The target is UPF0235 protein GR183_08845 from Stappia sediminis.

Target sequence: MVVTISSACPWQETGDGLRLFLRVTPKAAKDGIDGIKTLDDGRKVVLVRVRAIPDKGAANKAVCTVVAKALGVAKSSVALESGSTSRFKTLRIDGDAQQIAASLTALAGSC

Starting minibinder sequence: HISLSDFSPEEIKALRRFGYWFIWMLEGEDEEEFERDFREMREYYPNEGPEALQQIYEFIKNLSPEERKQLFELIEKLIQ

Modelled complex:
Amino acid sequence: MVVTISSACPWQETGDGLRLFLRVTPKAAKDGIDGIKTLDDGRKVVLVRVRAIPDKGAANKAVCTVVAKALGVAKSSVALESGSTSRFKTLRIDGDAQQIAASLTALAGSC
Amino acid sequence: HISLSDFSPEEIKALRRFGYWFIWMLEGEDEEEFERDFREMREYYPNEGPEALQQIYEFIKNLSPEERKQLFELIEKLIQ
Repeated sequence: MVVTISSACPWQETGDGLRLFLRVTPKAAKDGIDGIKTLDDGRKVVLVRVRAIPDKGAANKAVCTVVAKALGVAKSSVALESGSTSRFKTLRIDGDAQQIAASLTALAGSC
Repeated sequence: HISLSDFSPEEIKALRRFGYWFIWMLEGEDEEEFERDFREMREYYPNEGPEALQQIYEFIKNLSPEERKQLFELIEKLIQ
């Protein structure tokens, strides 16, 4: 078995789609995707701004909406997988993983 | 070790009501982001328990990284 060591993207392709790792900025002037940041521990995240406040339903809902709109995918294909209370969130995006990854690269930049 | 006994009843009420804000503040990158997030919270809720919120803010400022992790977990339990 060959273990591939890659400069890990802030997403992982899965069989049914893609898992996306985010860091969210609340109460921003405009919603949007700002790029990729490398955290102090080496992990990478996509930076997402939302106008919503850090409130369980508001920020989580806003993040899914912002990401779905930016990728041009159905809102129902984007779900919060983990991080409901945290500004660090993981989203599950159902669909063609390679196509979604290409869109993320165009929006947030190369890993 | 951080526990609910470190907080007054009014502070516990504020931690429960504004727990998501404090969790995001605890996950801030630096002191400047922490202070900005607190100011944003206070501006959004200008008439809500300002003394309790200020006491919690001052408490958090003096925490070690391990204590911040402990408080994060405590707040998560409070809001669930």

All structures and outcomes described here are computed predictions, and none has been verified by measurement.

## Trial 1: Positions 24 and 28

Mutating binder Trp24 to Ser and Gly28 to Glu is predicted to compromise affinity relative to the starting design, our current lead. Trp24, on helix 1, lies against a broad target surface that includes Val24, Pro26, Pro54 and Ala59, while loop residue Gly28 only grazes target Arg23 and Arg87. Serine is probably too small to cover that surface, but the variant cannot be placed reliably, so its contacts are unknown.

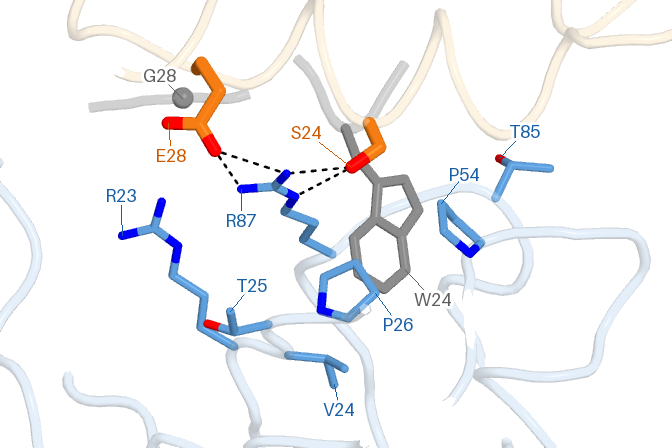
Trp24 to Ser and Gly28 to Glu near target Arg23, Pro26, Pro54 and Arg87, with old side chains gray, new ones orange and target residues blue. These views use one predicted model apiece and draw its polar contacts as dashes; the discussion ignores those that don't recur across predictions.

## Trial 2: Positions 44 and 79

Here is how the variant with Tyr44 to Val and Ile79 to Tyr fares: it is predicted to bind worse. In the current lead, Tyr44 on helix 2 rests against target Lys27 and Ile53, and Ile79 on helix 4 just brushes target Thr85. The new arrangement is uncertain, though a short valine may fail to reach what the tyrosine ring covers.

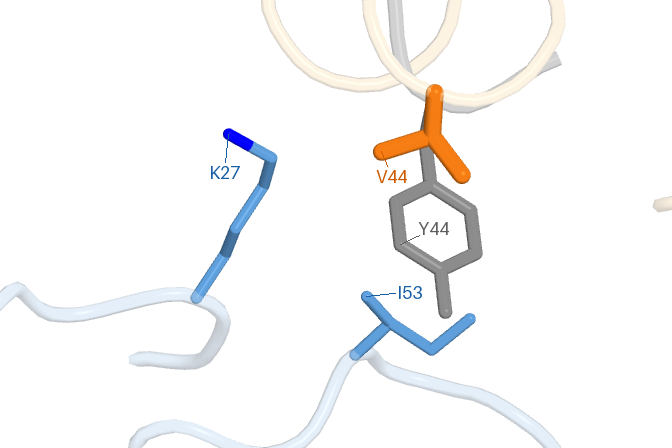
Tyr44 to Val beside target Lys27 and Ile53.

## Trial 3: Positions 23 and 29

Per the model, binding after Ile23 to Ser and Glu29 to Asp stays about level, and the current lead is kept. Serine preserves helix 1's contact with target Thr85, but the shorter aspartate in the loop loses the salt bridge to target Lys37. Binder Trp24 also sheds some contacts. Gains elsewhere, including a hydrogen bond from binder Tyr45 to target Asp55, may offset these losses.

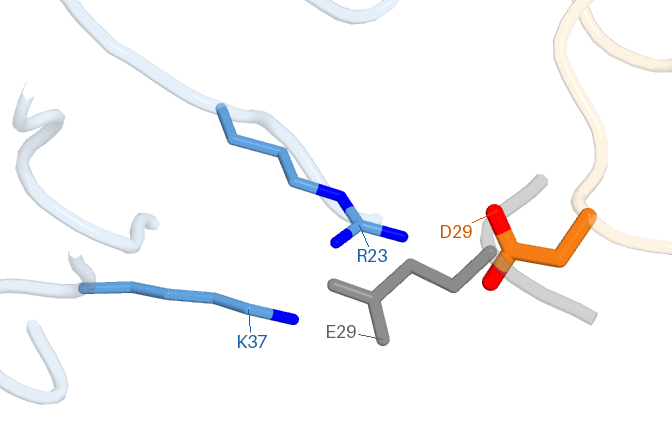
Glu29 to Asp beside target Arg23 and Lys37.

## Trial 4: Positions 27 and 33

The prediction for Glu27 to Gly with Glu33 to Ala reads: strongly affinity-reducing. Glu27 on helix 1 hydrogen-bonds to target Ser86 and the backbone of Arg87, and leans on Phe88. Glu33 on helix 2 forms salt bridges with target Arg23 and Arg87. No dependable complex emerges, but removing both carboxylates plausibly deprives this positive patch of partners, and glycine may also loosen the helix.

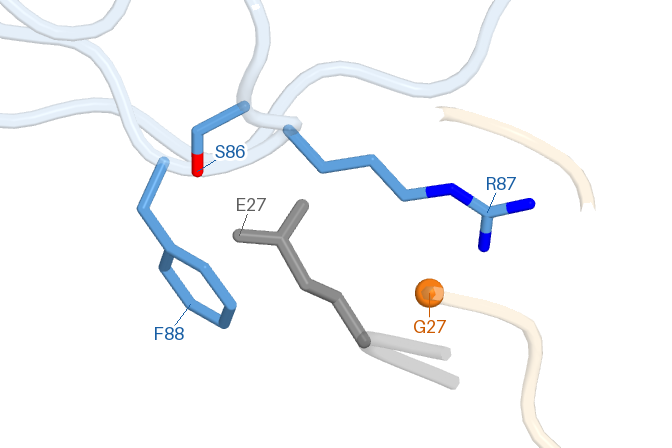
Glu27 to Gly beside target Ser86, Arg87 and Phe88.

## Trial 5: Positions 20 and 76

Carrying Tyr20 to His and Glu76 to Thr, the binder is greatly impaired in predicted binding. Tyr20 on helix 1 spans target Pro54, Asp55, Lys56 and Thr85, and Glu76 on helix 4 hydrogen-bonds to the same threonine. Both replacements are shorter and may fall short of these partners, although the variant's position is too uncertain to tell.

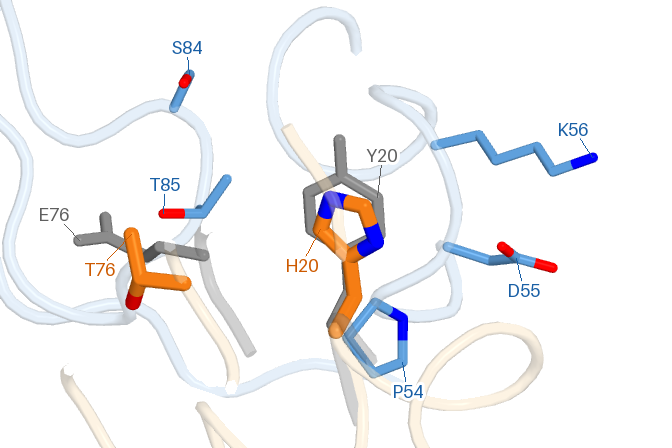
Tyr20 to His and Glu76 to Thr near target Pro54, Asp55, Lys56 and Thr85.

## Trial 6: Positions 23 and 27

The Ile23 to Met and Glu27 to Asp mutations lower modelled affinity and leave the binding geometry unresolved. Aspartate keeps the charge of Glu27 but is one carbon shorter, so the hydrogen bonds to target Ser86 and Arg87 may depend on reach. A cost from methionine, which replaces the isoleucine lying against target Thr85, cannot be excluded.

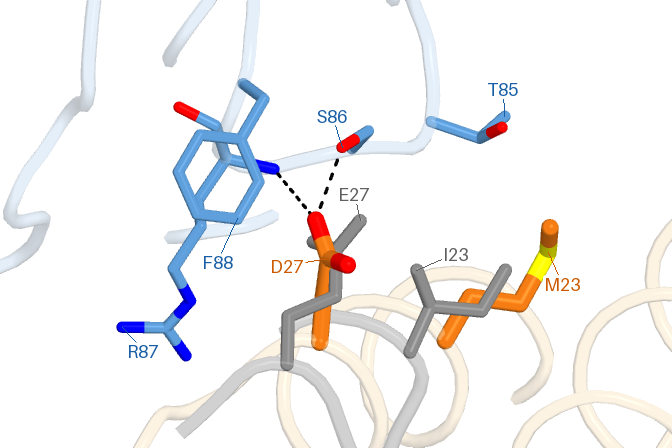
Glu27 to Asp and Ile23 to Met along target Thr85, Ser86, Arg87 and Phe88.

## Trial 7: Positions 20, 29 and 79

Take the variant with Tyr20 to His, Glu29 to Arg and Ile79 to Val: it is expected to bind worse. Without a trustworthy structure, we reason from the old contacts. Histidine offers target Pro54 and Lys56 a smaller ring, and arginine puts a positive charge where Glu29 pairs with target Lys37. Valine trims a side chain that hardly meets the target.

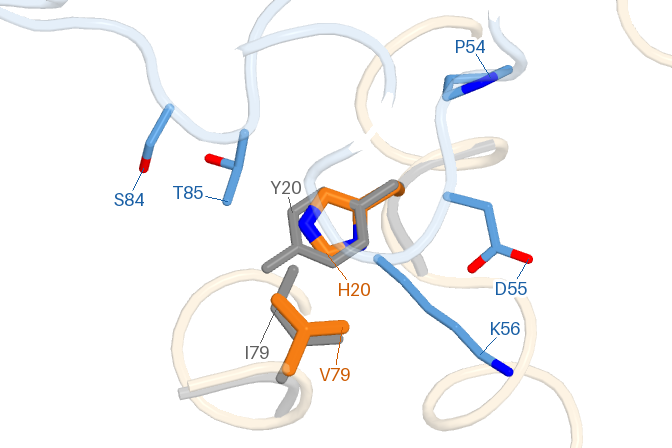
Tyr20 to His and Ile79 to Val near target Pro54, Lys56 and Thr85.

## Trial 8: Positions 21 and 24

According to the model, binding after Trp21 to Ile and Trp24 to Gln moves sharply downward. These tryptophans sit about a turn apart on helix 1 and both touch target Pro54, with Trp21 also covering target Ile53. Aromatic faces stack well on proline, so losing both rings may explain why the variant finds no clear placement.

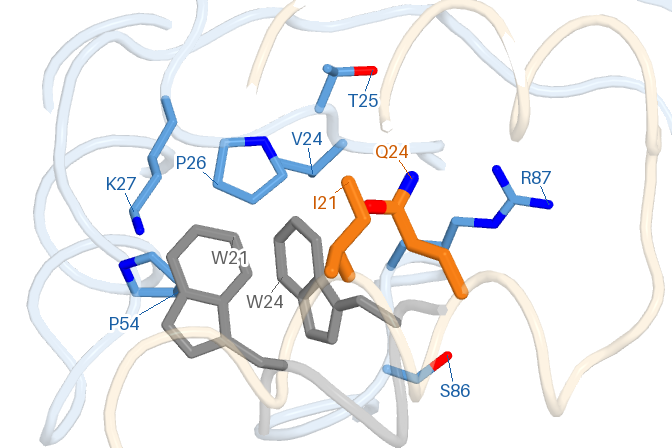
Trp24 to Gln and Trp21 to Ile near target Val24, Pro26 and Pro54.

## Trial 9: Positions 21, 23 and 33

The computed verdict on Trp21 to Ile, Ile23 to Gln and Glu33 to Asp is a large loss of affinity. The ring against target Ile53 and Pro54 goes, the side chain on target Thr85 turns polar, and the acid bridging target Arg23 and Arg87 shortens. Any of these could contribute, and the new contacts cannot be read with confidence.

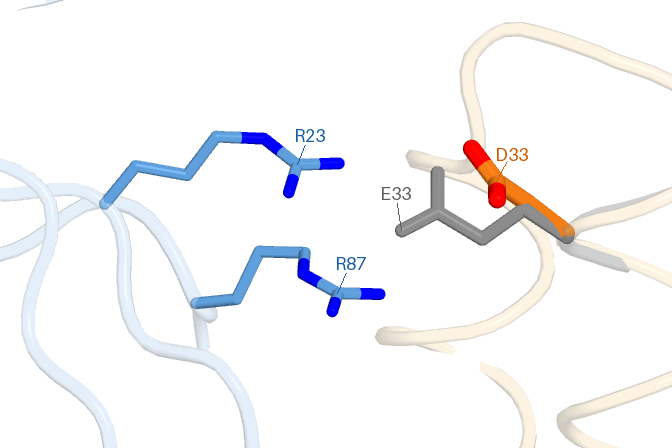
Glu33 to Asp near target Arg23 and Arg87, with the variant laid onto the earlier design's pose.

## Trial 10: Positions 20 and 27

With Tyr20 to Glu and Glu27 to Asp, the binder is predicted to bind more weakly than the current lead. Glutamate removes a ring and could bring a negative charge near target Asp55. Aspartate may again lack the reach for target Ser86 and Arg87. Both ideas rest on the old contacts, since the model cannot settle on a bound arrangement.

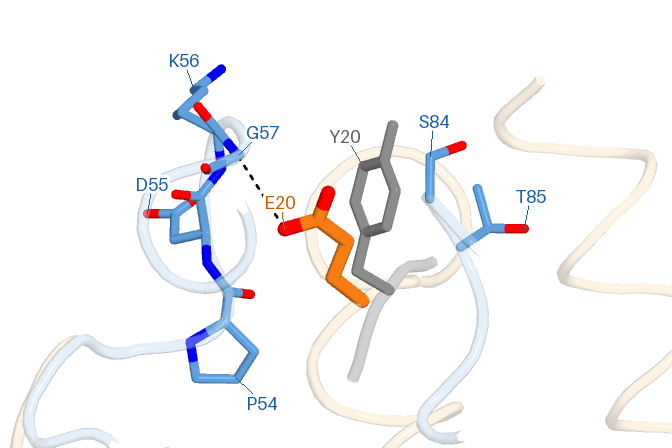
Tyr20 to Glu near target Pro54, Asp55, Lys56 and Thr85.

## Trial 11: Positions 72 and 76

The Phe72 to Arg and Glu76 to Ala mutations, both on helix 4, compromise predicted affinity. Alanine cannot make Glu76's hydrogen bond to target Thr85. Phe72 only skims target Ser86, but arginine there might disturb the binder's own packing or be unwelcome near a positive target surface. No reliable structure is available to separate these possibilities.

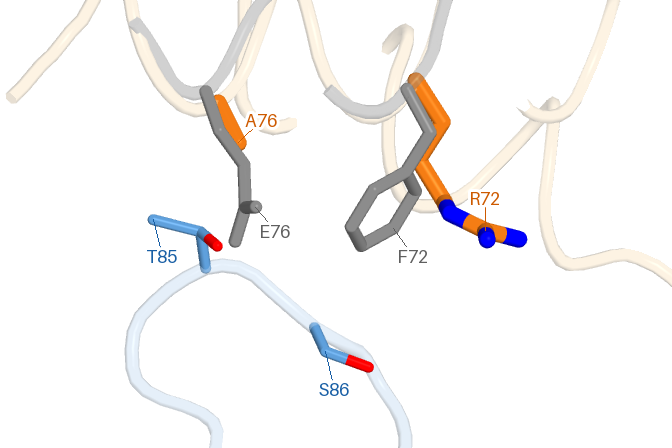
Glu76 to Ala and Phe72 to Arg near target Thr85 and Ser86.

## Trial 12: Positions 24 and 79

Per the model, binding after Trp24 to Tyr and Ile79 to Leu moves upward, and this variant becomes the current lead. Tyr24 keeps a ring against target Val24, Pro26 and Pro54. It gives up target Ala59 and a hydrogen bond to the Thr85 backbone, but gains a hydrogen bond to target Lys89, a plausible source of the benefit. Leu79 makes no consistent target contact, though it could help indirectly. Elsewhere, binder Arg36 now hydrogen-bonds to the backbone of target Lys27.

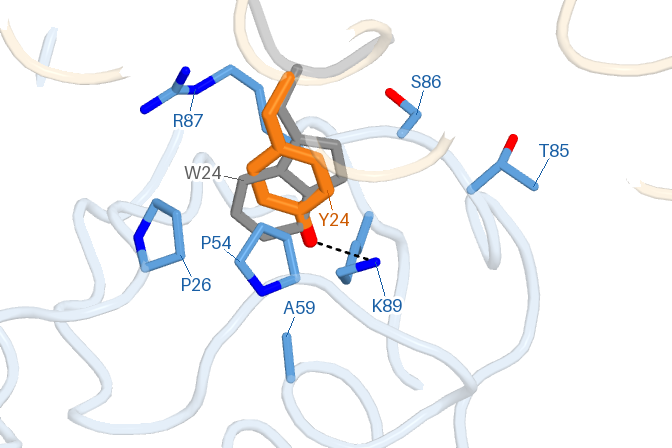
Trp24 to Tyr among target Pro26, Pro54, Ala59, Thr85 and Lys89.

## Trial 13: Positions 24 and 76

The prediction for Tyr24 to Asn with Glu76 to Arg is a steep drop in affinity. Asparagine is polar but lacks the ring, and probably the length to reach target Lys89. Arginine reverses the charge of the side chain bonded to target Thr85. Where this variant would sit is unclear.

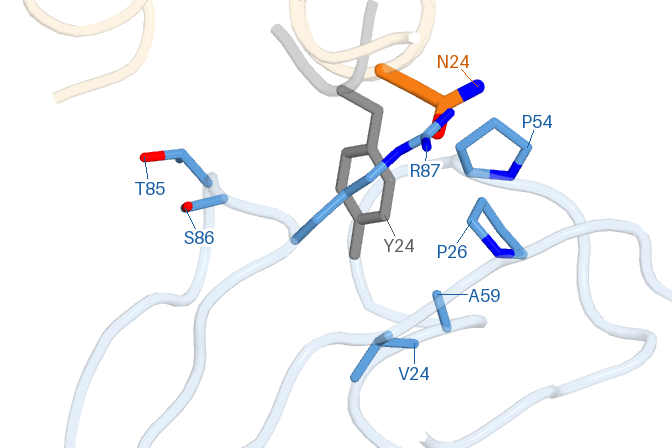
Tyr24 to Asn near target Val24, Pro26, Pro54 and Arg87.

## Trial 14: Positions 11, 23 and 40

Carrying Glu11 to Gln, Ile23 to Asn and Glu40 to Gly, the binder is greatly improved in predicted binding and becomes the current lead. Position 11 on helix 1 has no stable target contact before or after, and Asn23 only grazes target Thr85. Gly40 on helix 2 gives up a salt bridge to target Lys27, and binder Arg36 loses its hydrogen bond to that residue. Binder Leu79 now settles against target Thr85, but the contacts do not explain so large a gain.

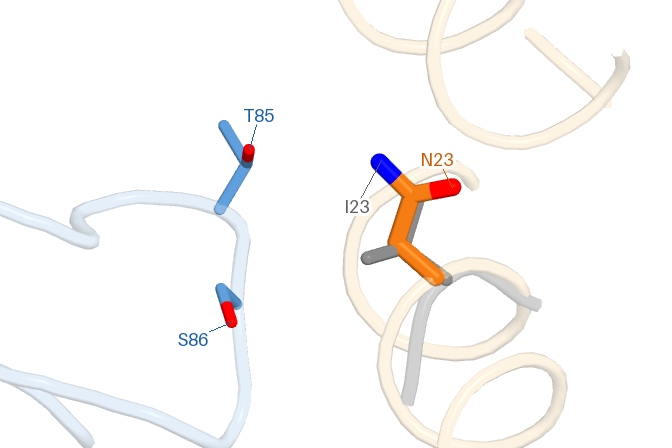
Ile23 to Asn beside target Thr85 and Ser86.

## Trial 15: Positions 20, 24 and 27

The Tyr20 to Met, Tyr24 to Glu and Glu27 to Phe mutations severely compromise modelled affinity, and no convincing complex results. Helix 1 loses two rings that touch target Pro54, and phenylalanine cannot supply side-chain hydrogen bonds to target Ser86 and Arg87. This face still offers an acid and aromatic rings, which suggests that their placement matters.

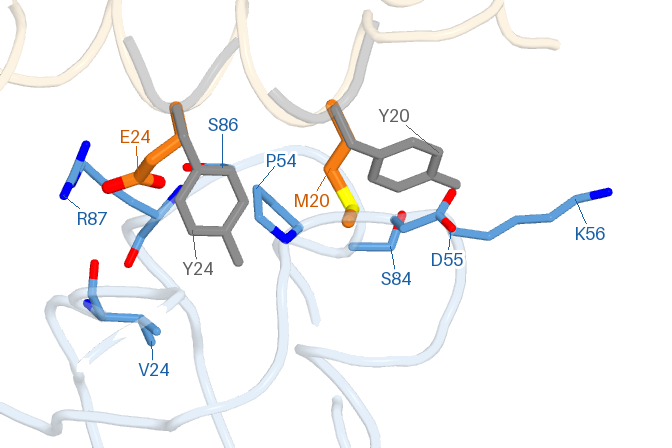
Tyr24 to Glu and Tyr20 to Met near target Val24, Pro54, Lys56 and Arg87, with the variant laid onto the earlier design's pose.

## Trial 16: Positions 28 and 35

Here is how the variant with Gly28 to Ala and Glu35 to Leu fares: it is predicted to bind better, and becomes the current lead. Ala28, like the glycine, only brushes target Arg23 and Arg87, and position 35 on helix 2 has no regular target partner. Binder Arg36, however, gains hydrogen bonds to the backbones of target Pro26 and Lys27. The mutations may act indirectly by steadying the loop and helix 2.

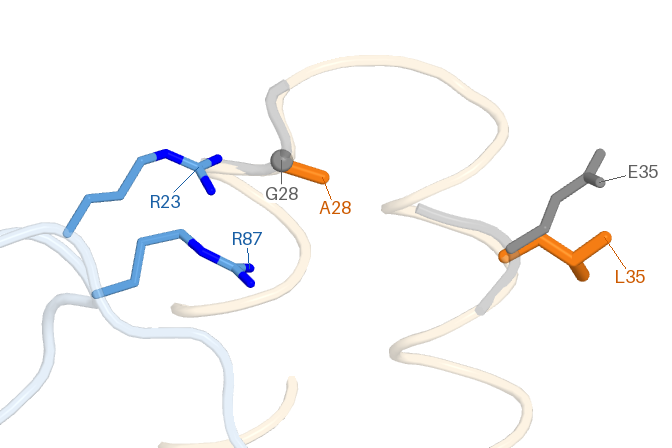
Gly28 to Ala and Glu35 to Leu, shown with target Arg23 and Arg87.

## Trial 17: Positions 41, 70 and 74

In the model, binding after Met41 to Leu, Gln70 to Glu and Leu74 to Glu is about unchanged, so the current lead stays. Position 41 on helix 2 and positions 70 and 74 on helix 4 make no persistent target contact in either design, which fits the neutral result.

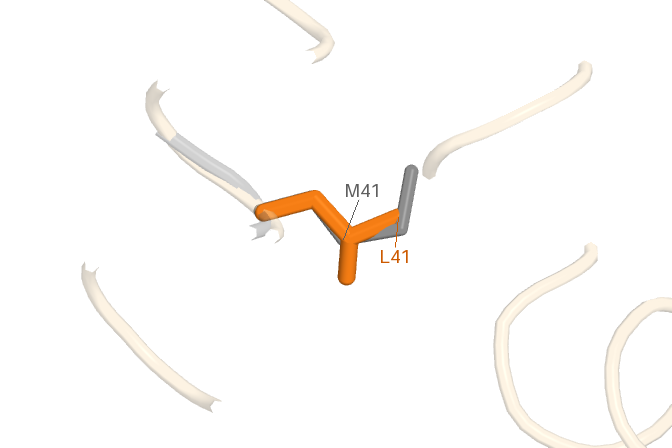
Met41 to Leu, with no target residue close enough to be drawn.

## The resulting design

The best design overall comes from trial 16 and is predicted to bind far better than the start. It carries Glu11 to Gln, Ile23 to Asn, Trp24 to Tyr, Gly28 to Ala, Glu35 to Leu, Glu40 to Gly and Ile79 to Leu.

Final sequence: HISLSDFSPEQIKALRRFGYWFNYMLEAEDEEEFLRDFRGMREYYPNEGPEALQQIYEFIKNLSPEERKQLFELIEKLLQ

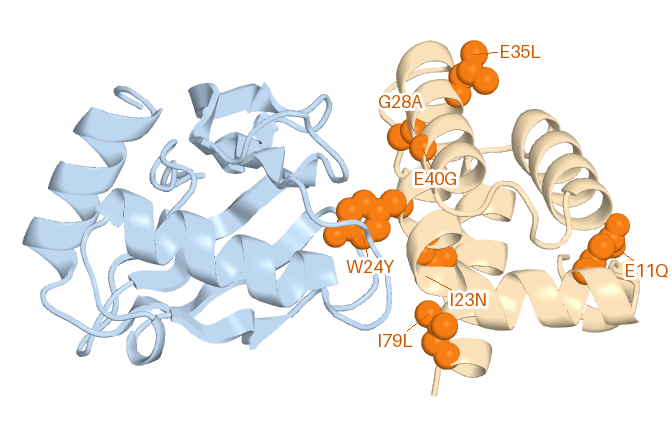
The whole final complex, with the target pale blue, the binder pale orange and side chains that differ from the start as orange spheres.

## What this target wants

The predictions favor an aromatic face on helix 1, with binder Tyr20, Trp21 and Tyr24 gathered around target Pro54. Tryptophan also fits at position 24, but the best design uses tyrosine, which hydrogen-bonds to target Lys89. Beside these rings, they favor a full-length glutamate at binder position 27 for target Ser86 and the Arg87 backbone.

Around that center, the modelled interface pairs binder acids with target bases: Glu33 with Arg23 and Arg87, Asp37 with Arg87, Glu29 with Lys37, and Glu43 with Lys27. Binder Tyr44 covers target Lys27 and Ile53, while binder Arg36 and Tyr45 add hydrogen bonds. On helix 4, Phe72, Glu76 and Leu79 meet target Thr85 and Ser86. Some salt bridges appear dispensable, namely those from binder positions 29 and 40, and position 23 accepts a small polar residue.

The predictions argue against replacing the rings at binder positions 20, 21, 24, 44 and 72 with smaller or charged side chains, and against shortening or removing the glutamates at 27, 33 and 76. Because every trial combines mutations, these preferences are inferences, best supported at positions 20, 24, 27 and 76, where several different variants agree.